User: The target is Complex 1 LYR protein domain-containing protein, from Auriculariales.

Target sequence: MHRPLSGIQREALALYRRALRMVRTKPPATRDHFLALVRSHFRTQAHAVSPRNVSAVEYLMRRTQRTLEGWEDDGVRDVGVTPDMTTGRRK

Starting binder: DDEFEEELDKLFILFFEYLSKQGESPGMGVWALYFMAGYAEEFLDLYYEAKKQGKTDEEVAEILYKILMEKIQ

Co-folded model of the target and the binder:
């Protein structure tokens, strides 16, 4: 790793790492639910935009930041998981 | 702390470097991170299988790049 990441690449990586830290703050019994939710969020957002649309990519990161703020609330102890959130495991 | 997450992190950085060599914008890297994070187990499985076959990191990145390009409209 010797080429510098751009500012937005560093920010995106930081958001992902922050999401994983959020999962670790949750009760052990529900961590798998939050991990599925995190993966579903990233998957859904990727499918919603074209990477050729620069402004849409920037909106992804803002949306993720807002969503993480909600998940990080200590009062949020569990979340619902649907089959769609675990579909990425089929391959 | 999780070995899985550490390996995924290394894969992101490997792929960012590959995209830079291809002349892709930083925005493409962000999108790729989202897509790979959403299918993390699948992408790590592909990476490990390719390394088992003796492929270099650059050869693996090329395979992943082709997959990602198929997902772009």
């Amino acid at each position: 790793m010797h080429r510098p990441l751009s500012g937005i690449q560093r920010e995106a990586l930081a958001l992902y790492r922050r999401a994983l830290r959020m999962v670790r703050t949750k009760p052990p019994a529900t961590r798998d639910h939050f991990l599925a939710l995190v993966r579903s969020h990233f998957r859904t957002q990727a499918h919603a935009v074209s990477p050729r649309n620069v402004s849409a990519v920037e909106y992804l990161m803002r949306r993720t930041q807002r969503t993480l703020e909600g998940w990080e609330d200590d009062g949020v102890r569990d979340v619902g998981v649907t089959p769609d959130m675990t579909t990425g495991r089929r391959k | 702390d999780d070995e899985f997450e550490e390996e995924l992190d290394k894969l992101f950085i490997l792929f960012f470097e590959y995209l830079s060599k291809q002349g892709e914008s930083p925005g493409m890297g962000v999108w790729a991170l989202y897509f790979m994070a959403g299918y993390a187990e699948e992408f790590l499985d592909l990476y490990y299988e390719a390394k088992k076959q003796g492929k270099t990191d650059e050869e693996v990145a090329e395979i992943l790049y082709k997959i990602l390009m198929e997902k772009i409209q």

Advisor: Nothing here is measured: all structures and effects on binding are model predictions.

User: How does a binder variant with Asp9Glu, Ser20Gln, Gly38Tyr and Gln73Glu fare?

Advisor: It comes out far behind in the prediction, so the starting design stays the incumbent. The backbone of binder Gly38, in helix 2, hydrogen-bonds to target Arg43. Tyrosine instead lies against target Arg39, Arg43 and Arg89, while nearby binder residues lose contacts, suggesting crowding. Binder Glu9 keeps the salt bridge to target Arg17.

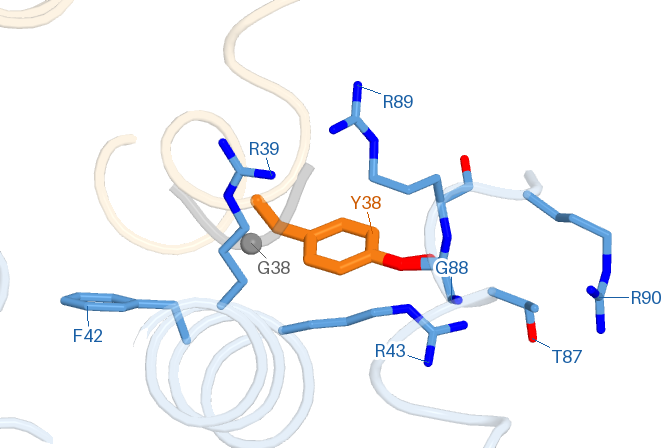
Gly38Tyr near target Arg39, Arg43 and Arg89, with the old side chain gray, the new one orange and target residues blue. These views use one predicted model apiece and draw its polar contacts as dashes; the description keeps to bonds found in a majority of the models.

User: What about Ile13Phe, Phe16Leu, Met28Asn and Ala37Leu?

Advisor: Predicted affinity is much lower. In binder helix 1, Phe13 reaches target Arg3 and Leu5, but the smaller Leu16 loses target Gln9. Polar Asn28 largely gives up methionine's contact with target Pro51, and Leu37 meets the same target residues as alanine, Tyr16 and Phe42. No single substitution can be blamed.

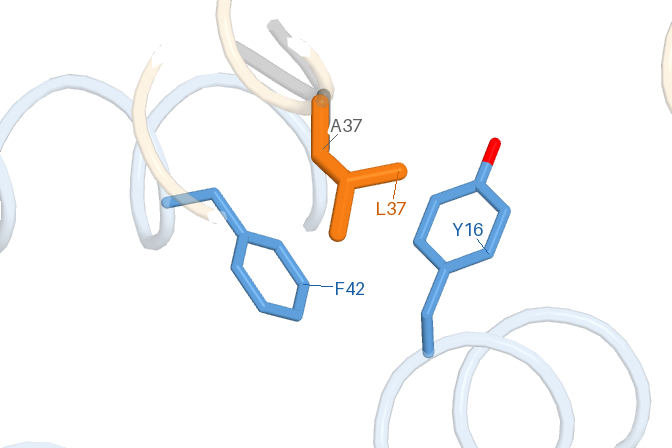
Ala37Leu beside target Tyr16 and Phe42.

User: And Gly27Tyr, Tyr34Phe, Ala37Val and Ile72Met?

Advisor: This variant ranks better and becomes the incumbent, carrying all four substitutions forward. Where glycine hardly reached the target, Tyr27 covers target Ile8, Val54 and Val57 and hydrogen-bonds to Glu58. Binder Phe34 gives up tyrosine's hydrogen bonds but stays among target Phe42, Gln45 and Leu60, adding Met61. Binder Val37 and Met72 keep their predecessors' partners. The new surface buried by Tyr27 is a plausible cause, though it is not isolated.

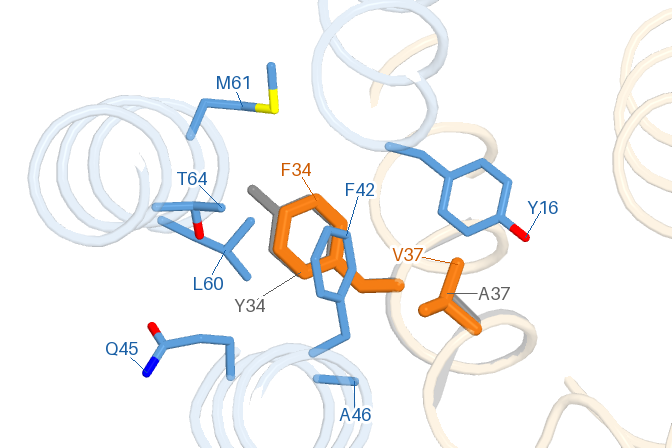
Tyr34Phe and Ala37Val with target Tyr16, Phe42, Leu60 and Met61.

User: What happens with Phe12Trp, Gly38Ile, Glu41Asp and Gln73Met?

Advisor: The set is predicted to be severely damaging. Binder Trp12 loses the contact phenylalanine had with target Tyr16, and Asp41 loses the salt bridge to target Arg39. Binder Ile38 rests against target Arg43 without glycine's backbone hydrogen bond, again suggesting little room for a side chain.

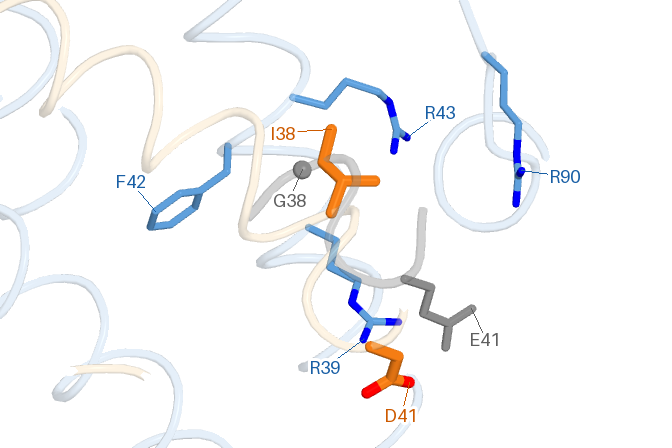
Gly38Ile and Glu41Asp near target Arg39 and Arg43.

User: How about Asp2Glu with Val37Ala?

Advisor: The pair is predicted to be tolerated, with no real change, and the incumbent stays. Binder Glu2 preserves the salt bridge to target Arg24, and Ala37 still touches target Tyr16 and Phe42. Valine's extra methyl groups therefore seem to contribute little.

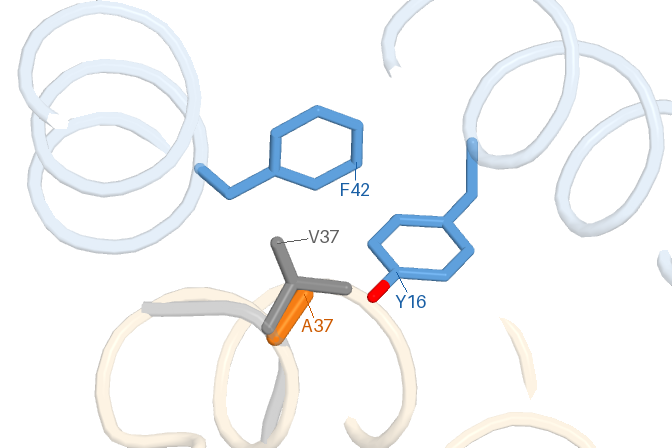
Val37Ala beside target Tyr16 and Phe42.

User: What do Glu5Ser, Phe34Trp, Tyr39Trp and Glu42Ser do?

Advisor: The variant ranks about level with the incumbent and is not adopted. Binder Trp34 occupies much the same hydrophobic site as phenylalanine, also reaching target Ala46 and Val57. Binder Ser5 loses a salt bridge to target Arg24, and Trp39 a hydrogen bond to target His47. Gains and losses may cancel, or each may be small.

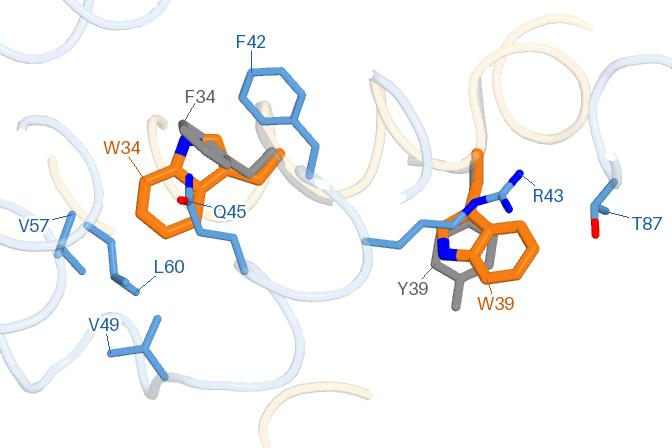
Phe34Trp and Tyr39Trp with target Phe42, Arg43, Val57 and Leu60.

User: And Phe16Leu with Phe34Met?

Advisor: Predicted affinity is far lower. Binder Leu16 keeps target Leu5 but loses Gln9 and Leu13. Binder Met34 keeps target Phe42 and Leu60 but loses Gln45, Met61 and Thr64. Both remain hydrophobic, so the breadth of the aromatic rings probably matters at one or both sites.

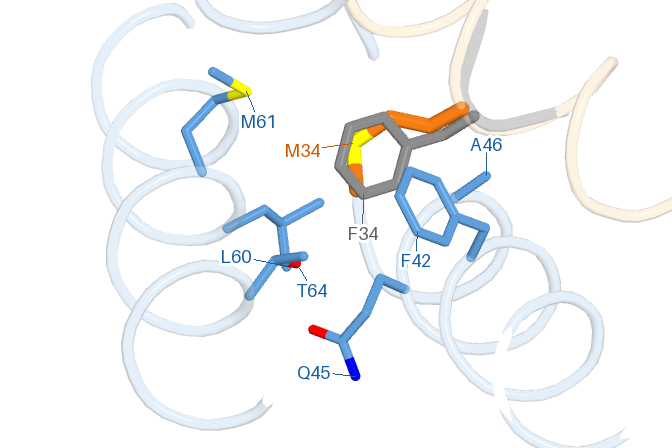
Phe34Met among target Phe42, Gln45, Leu60 and Met61.

User: What about Asp9Asn with Phe34Arg?

Advisor: That ranks much worse. Neutral Asn9 reduces the salt bridge with target Arg17 to a hydrogen bond. Binder Arg34 hydrogen-bonds to target Gln45 and Thr64 but loses Met61, and those bonds may not repay the cost of placing a charge in a largely nonpolar site.

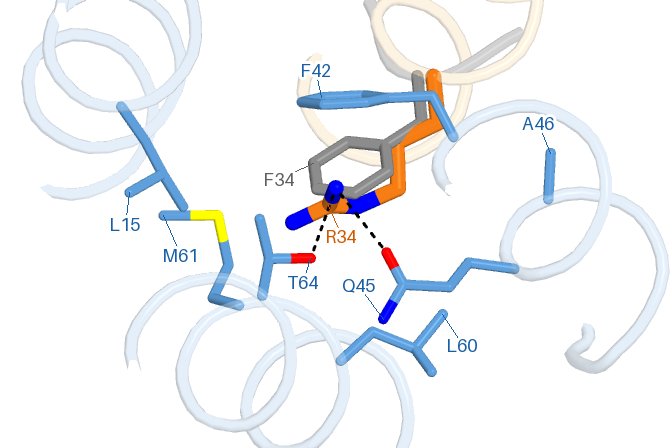
Phe34Arg among target Phe42, Gln45, Leu60 and Thr64.

User: How do Asp9Glu and Glu41Asp fare together?

Advisor: They come out ahead in the prediction, and both enter the incumbent. The binder's longer Glu9 keeps the salt bridge to target Arg17 and adds contact with Leu13. Binder Asp41, in helix 3, this time holds the bridge to target Arg39 and also meets Arg90. Each appeared earlier in a losing variant, so a poor combination need not condemn all its members.

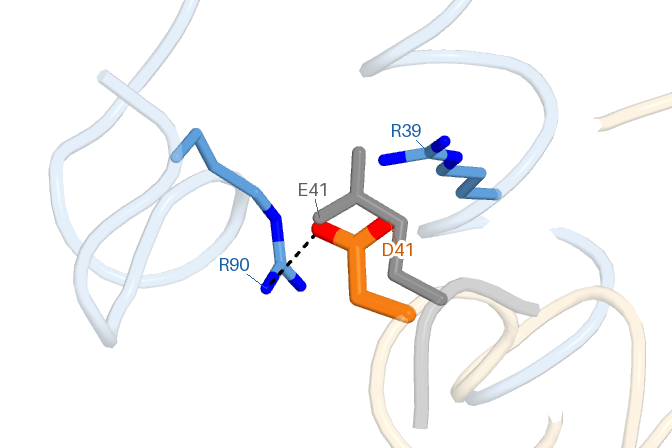
Glu41Asp with target Arg39 and Arg90.

User: What of Phe12Asp, Pro26Gly, Tyr27His and Phe35Leu?

Advisor: Predicted affinity is lower. Binder Asp12 abandons target Leu13 and Tyr16, which the phenyl ring covered, and Gly26 only grazes target Ser6, Ile8 and Gln9, where proline sat. Binder Leu35 loses target His47, while His27 retains tyrosine's partners. Reduced nonpolar packing is a likely explanation.

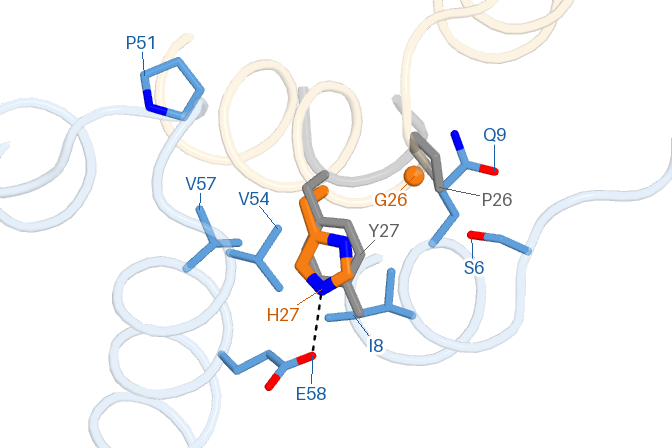
Tyr27His and Pro26Gly near target Ser6, Ile8, Gln9 and Glu58.

User: And Glu5Val, Trp31Val, Phe34Arg and Met72Tyr?

Advisor: This variant ranks worse. Binder Val31 still touches target Pro51 but cannot replace tryptophan's hydrogen bonds to the backbone of target Ala46 and Val49. Binder Arg34 loses target Leu60 and Met61, and Val5 loses a hydrogen bond to target Tyr16. New hydrogen bonds from binder Tyr72 apparently do not compensate.

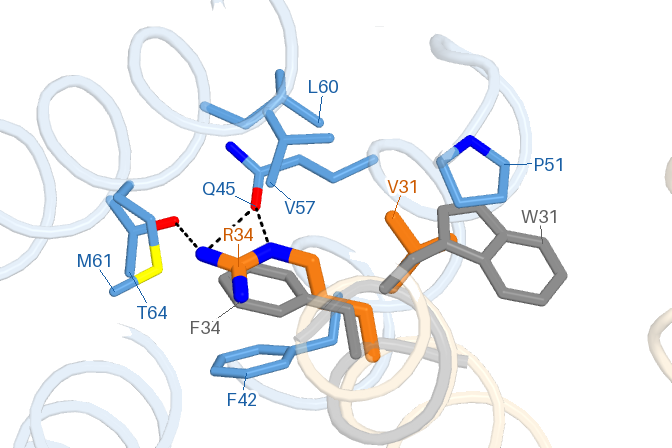
Phe34Arg and Trp31Val with target Phe42, Gln45, Pro51 and Thr64.

User: What happens with Glu5Asp, Glu17Leu, Met28Ser and Phe34Leu?

Advisor: They are predicted to be strongly damaging. Of the ring's former partners, binder Leu34 retains only target Phe42, and Ser28 scarcely reaches target Pro51. Binder Leu17 gains target Leu5, but that seems a poor trade for underfilled sites along binder helix 2.

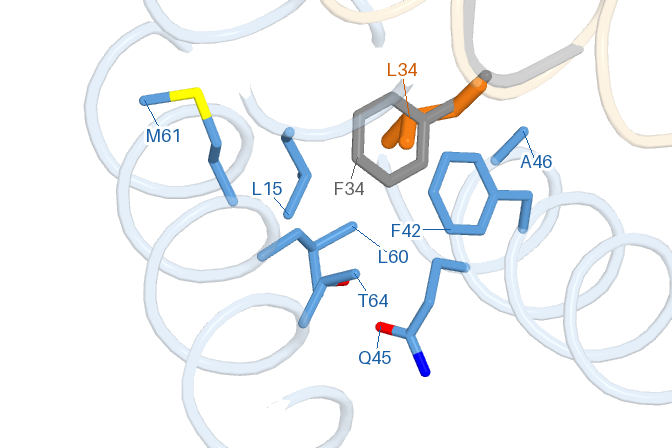
Phe34Leu among target Phe42, Leu60 and Met61.

User: How about Glu9Asp, Ser20Gly, Phe34Leu and Ala40Val?

Advisor: The prediction puts this far behind the incumbent. Binder Leu34 loses target Gln45, Met61 and Thr64. Binder Asp9 exchanges the salt bridge with target Arg17 for hydrogen bonding to Tyr16, and Gly20 drops serine's hydrogen bond to target Arg3. These losses presumably outweigh the contact binder Val40 gains with target Arg39.

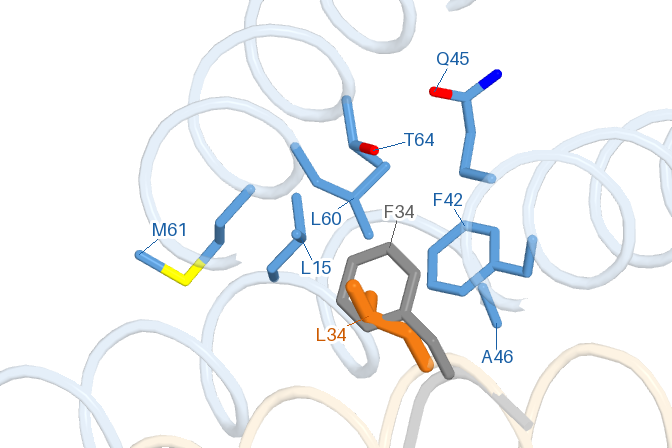
Phe34Leu with target Phe42, Gln45, Leu60 and Thr64.

User: What do Leu8Met and Glu17Asn do?

Advisor: Predicted affinity is essentially unchanged, so the incumbent stands. Binder Met8 settles against target Tyr16, which leucine only brushed, and Asn17 comes just within reach of target Arg3. Added contact does not necessarily improve a design.

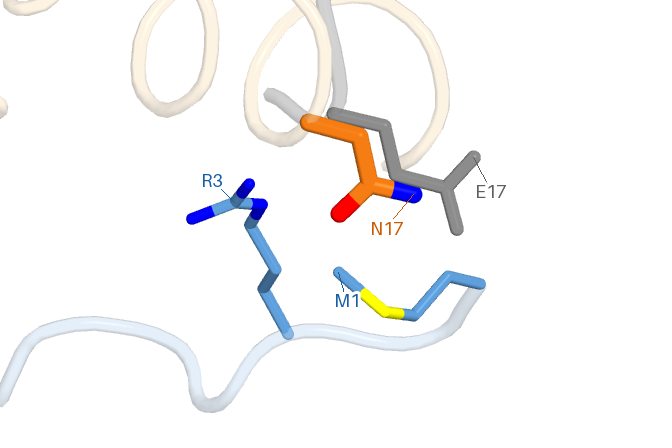
Glu17Asn near target Met1 and Arg3.

User: And Phe4Glu, Ser20Glu, Val30Met and Val37Ile?

Advisor: The variant comes out behind in the prediction. Binder Glu4 and Glu20 form salt bridges with target Arg90 and Arg3, respectively, but binder positions 4 and 37 both lose target Arg39. Binder Met30 loses target Gln9 and Ala12, suggesting that compact valine fits there better than a long side chain.

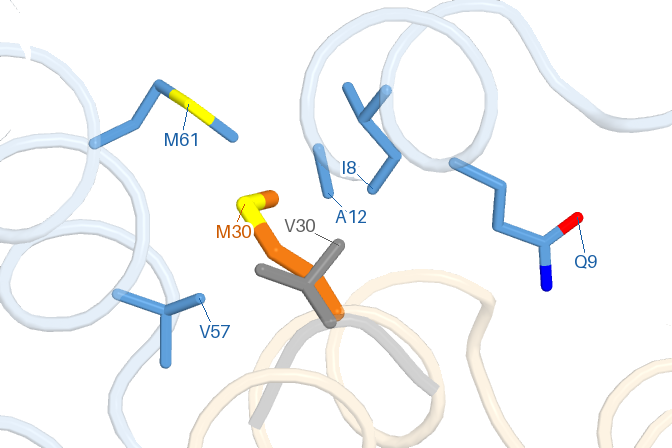
Val30Met among target Ile8, Gln9, Ala12, Val57 and Met61.

User: What about Val37Ile with Gly38Arg?

Advisor: It ranks far worse. Binder Arg38 replaces the backbone hydrogen bond to target Arg43 with a positive charge beside that arginine, and neighbouring binder Tyr39 loses its hold on target Arg43 and His47. Repulsion and crowding are plausible causes, although binder Ile37 also loses target Arg39.

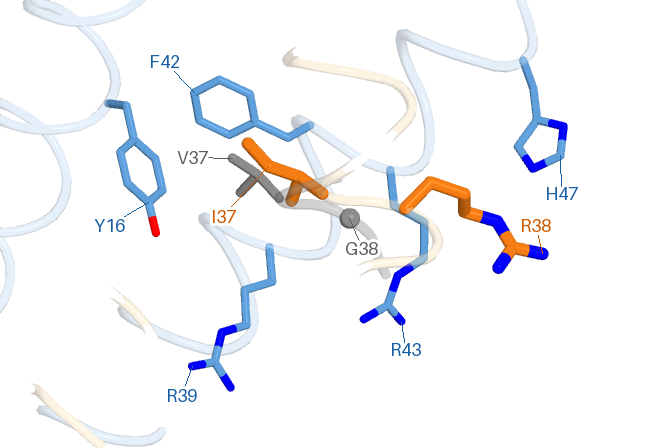
Val37Ile and Gly38Arg near target Arg39, Phe42, Arg43 and His47.

User: Which design is best overall?

Advisor: The incumbent carrying Asp9Glu, Gly27Tyr, Tyr34Phe, Ala37Val, Glu41Asp and Ile72Met. It ranks better than the start, and its interface is predicted with confidence.

Final binder: DDEFEEELEKLFILFFEYLSKQGESPYMGVWALFFMVGYADEFLDLYYEAKKQGKTDEEVAEILYKILMEKMQ

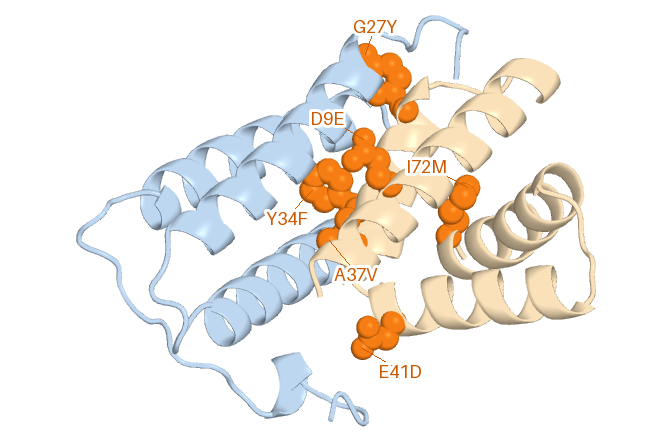
The final complex, with the target pale blue, the binder pale orange and side chains that differ from the start as orange spheres.

User: What does this target want from a binder?

Advisor: The predictions favor a closely fitted hydrophobic face on binder helix 2, though substitutions came in groups, so individual preferences are inferred. Position 34 suits an aromatic ring against target Phe42, Leu60 and Met61. Around it, the binder does best with Pro26, Tyr27, Met28, compact Val30, hydrogen-bonding Trp31, alanine or valine at 37, and glycine at 38.

On binder helix 1, Phe12 and Phe16 cover the target's Leu5, Leu13 and Tyr16 patch. Acidic residues at binder positions 9 and 41, best as glutamate and aspartate together, pair with target Arg17 and Arg39.

The predictions argue against aliphatic or positively charged residues at binder position 34, bulky side chains at 38, and removing the rings at 12 and 16.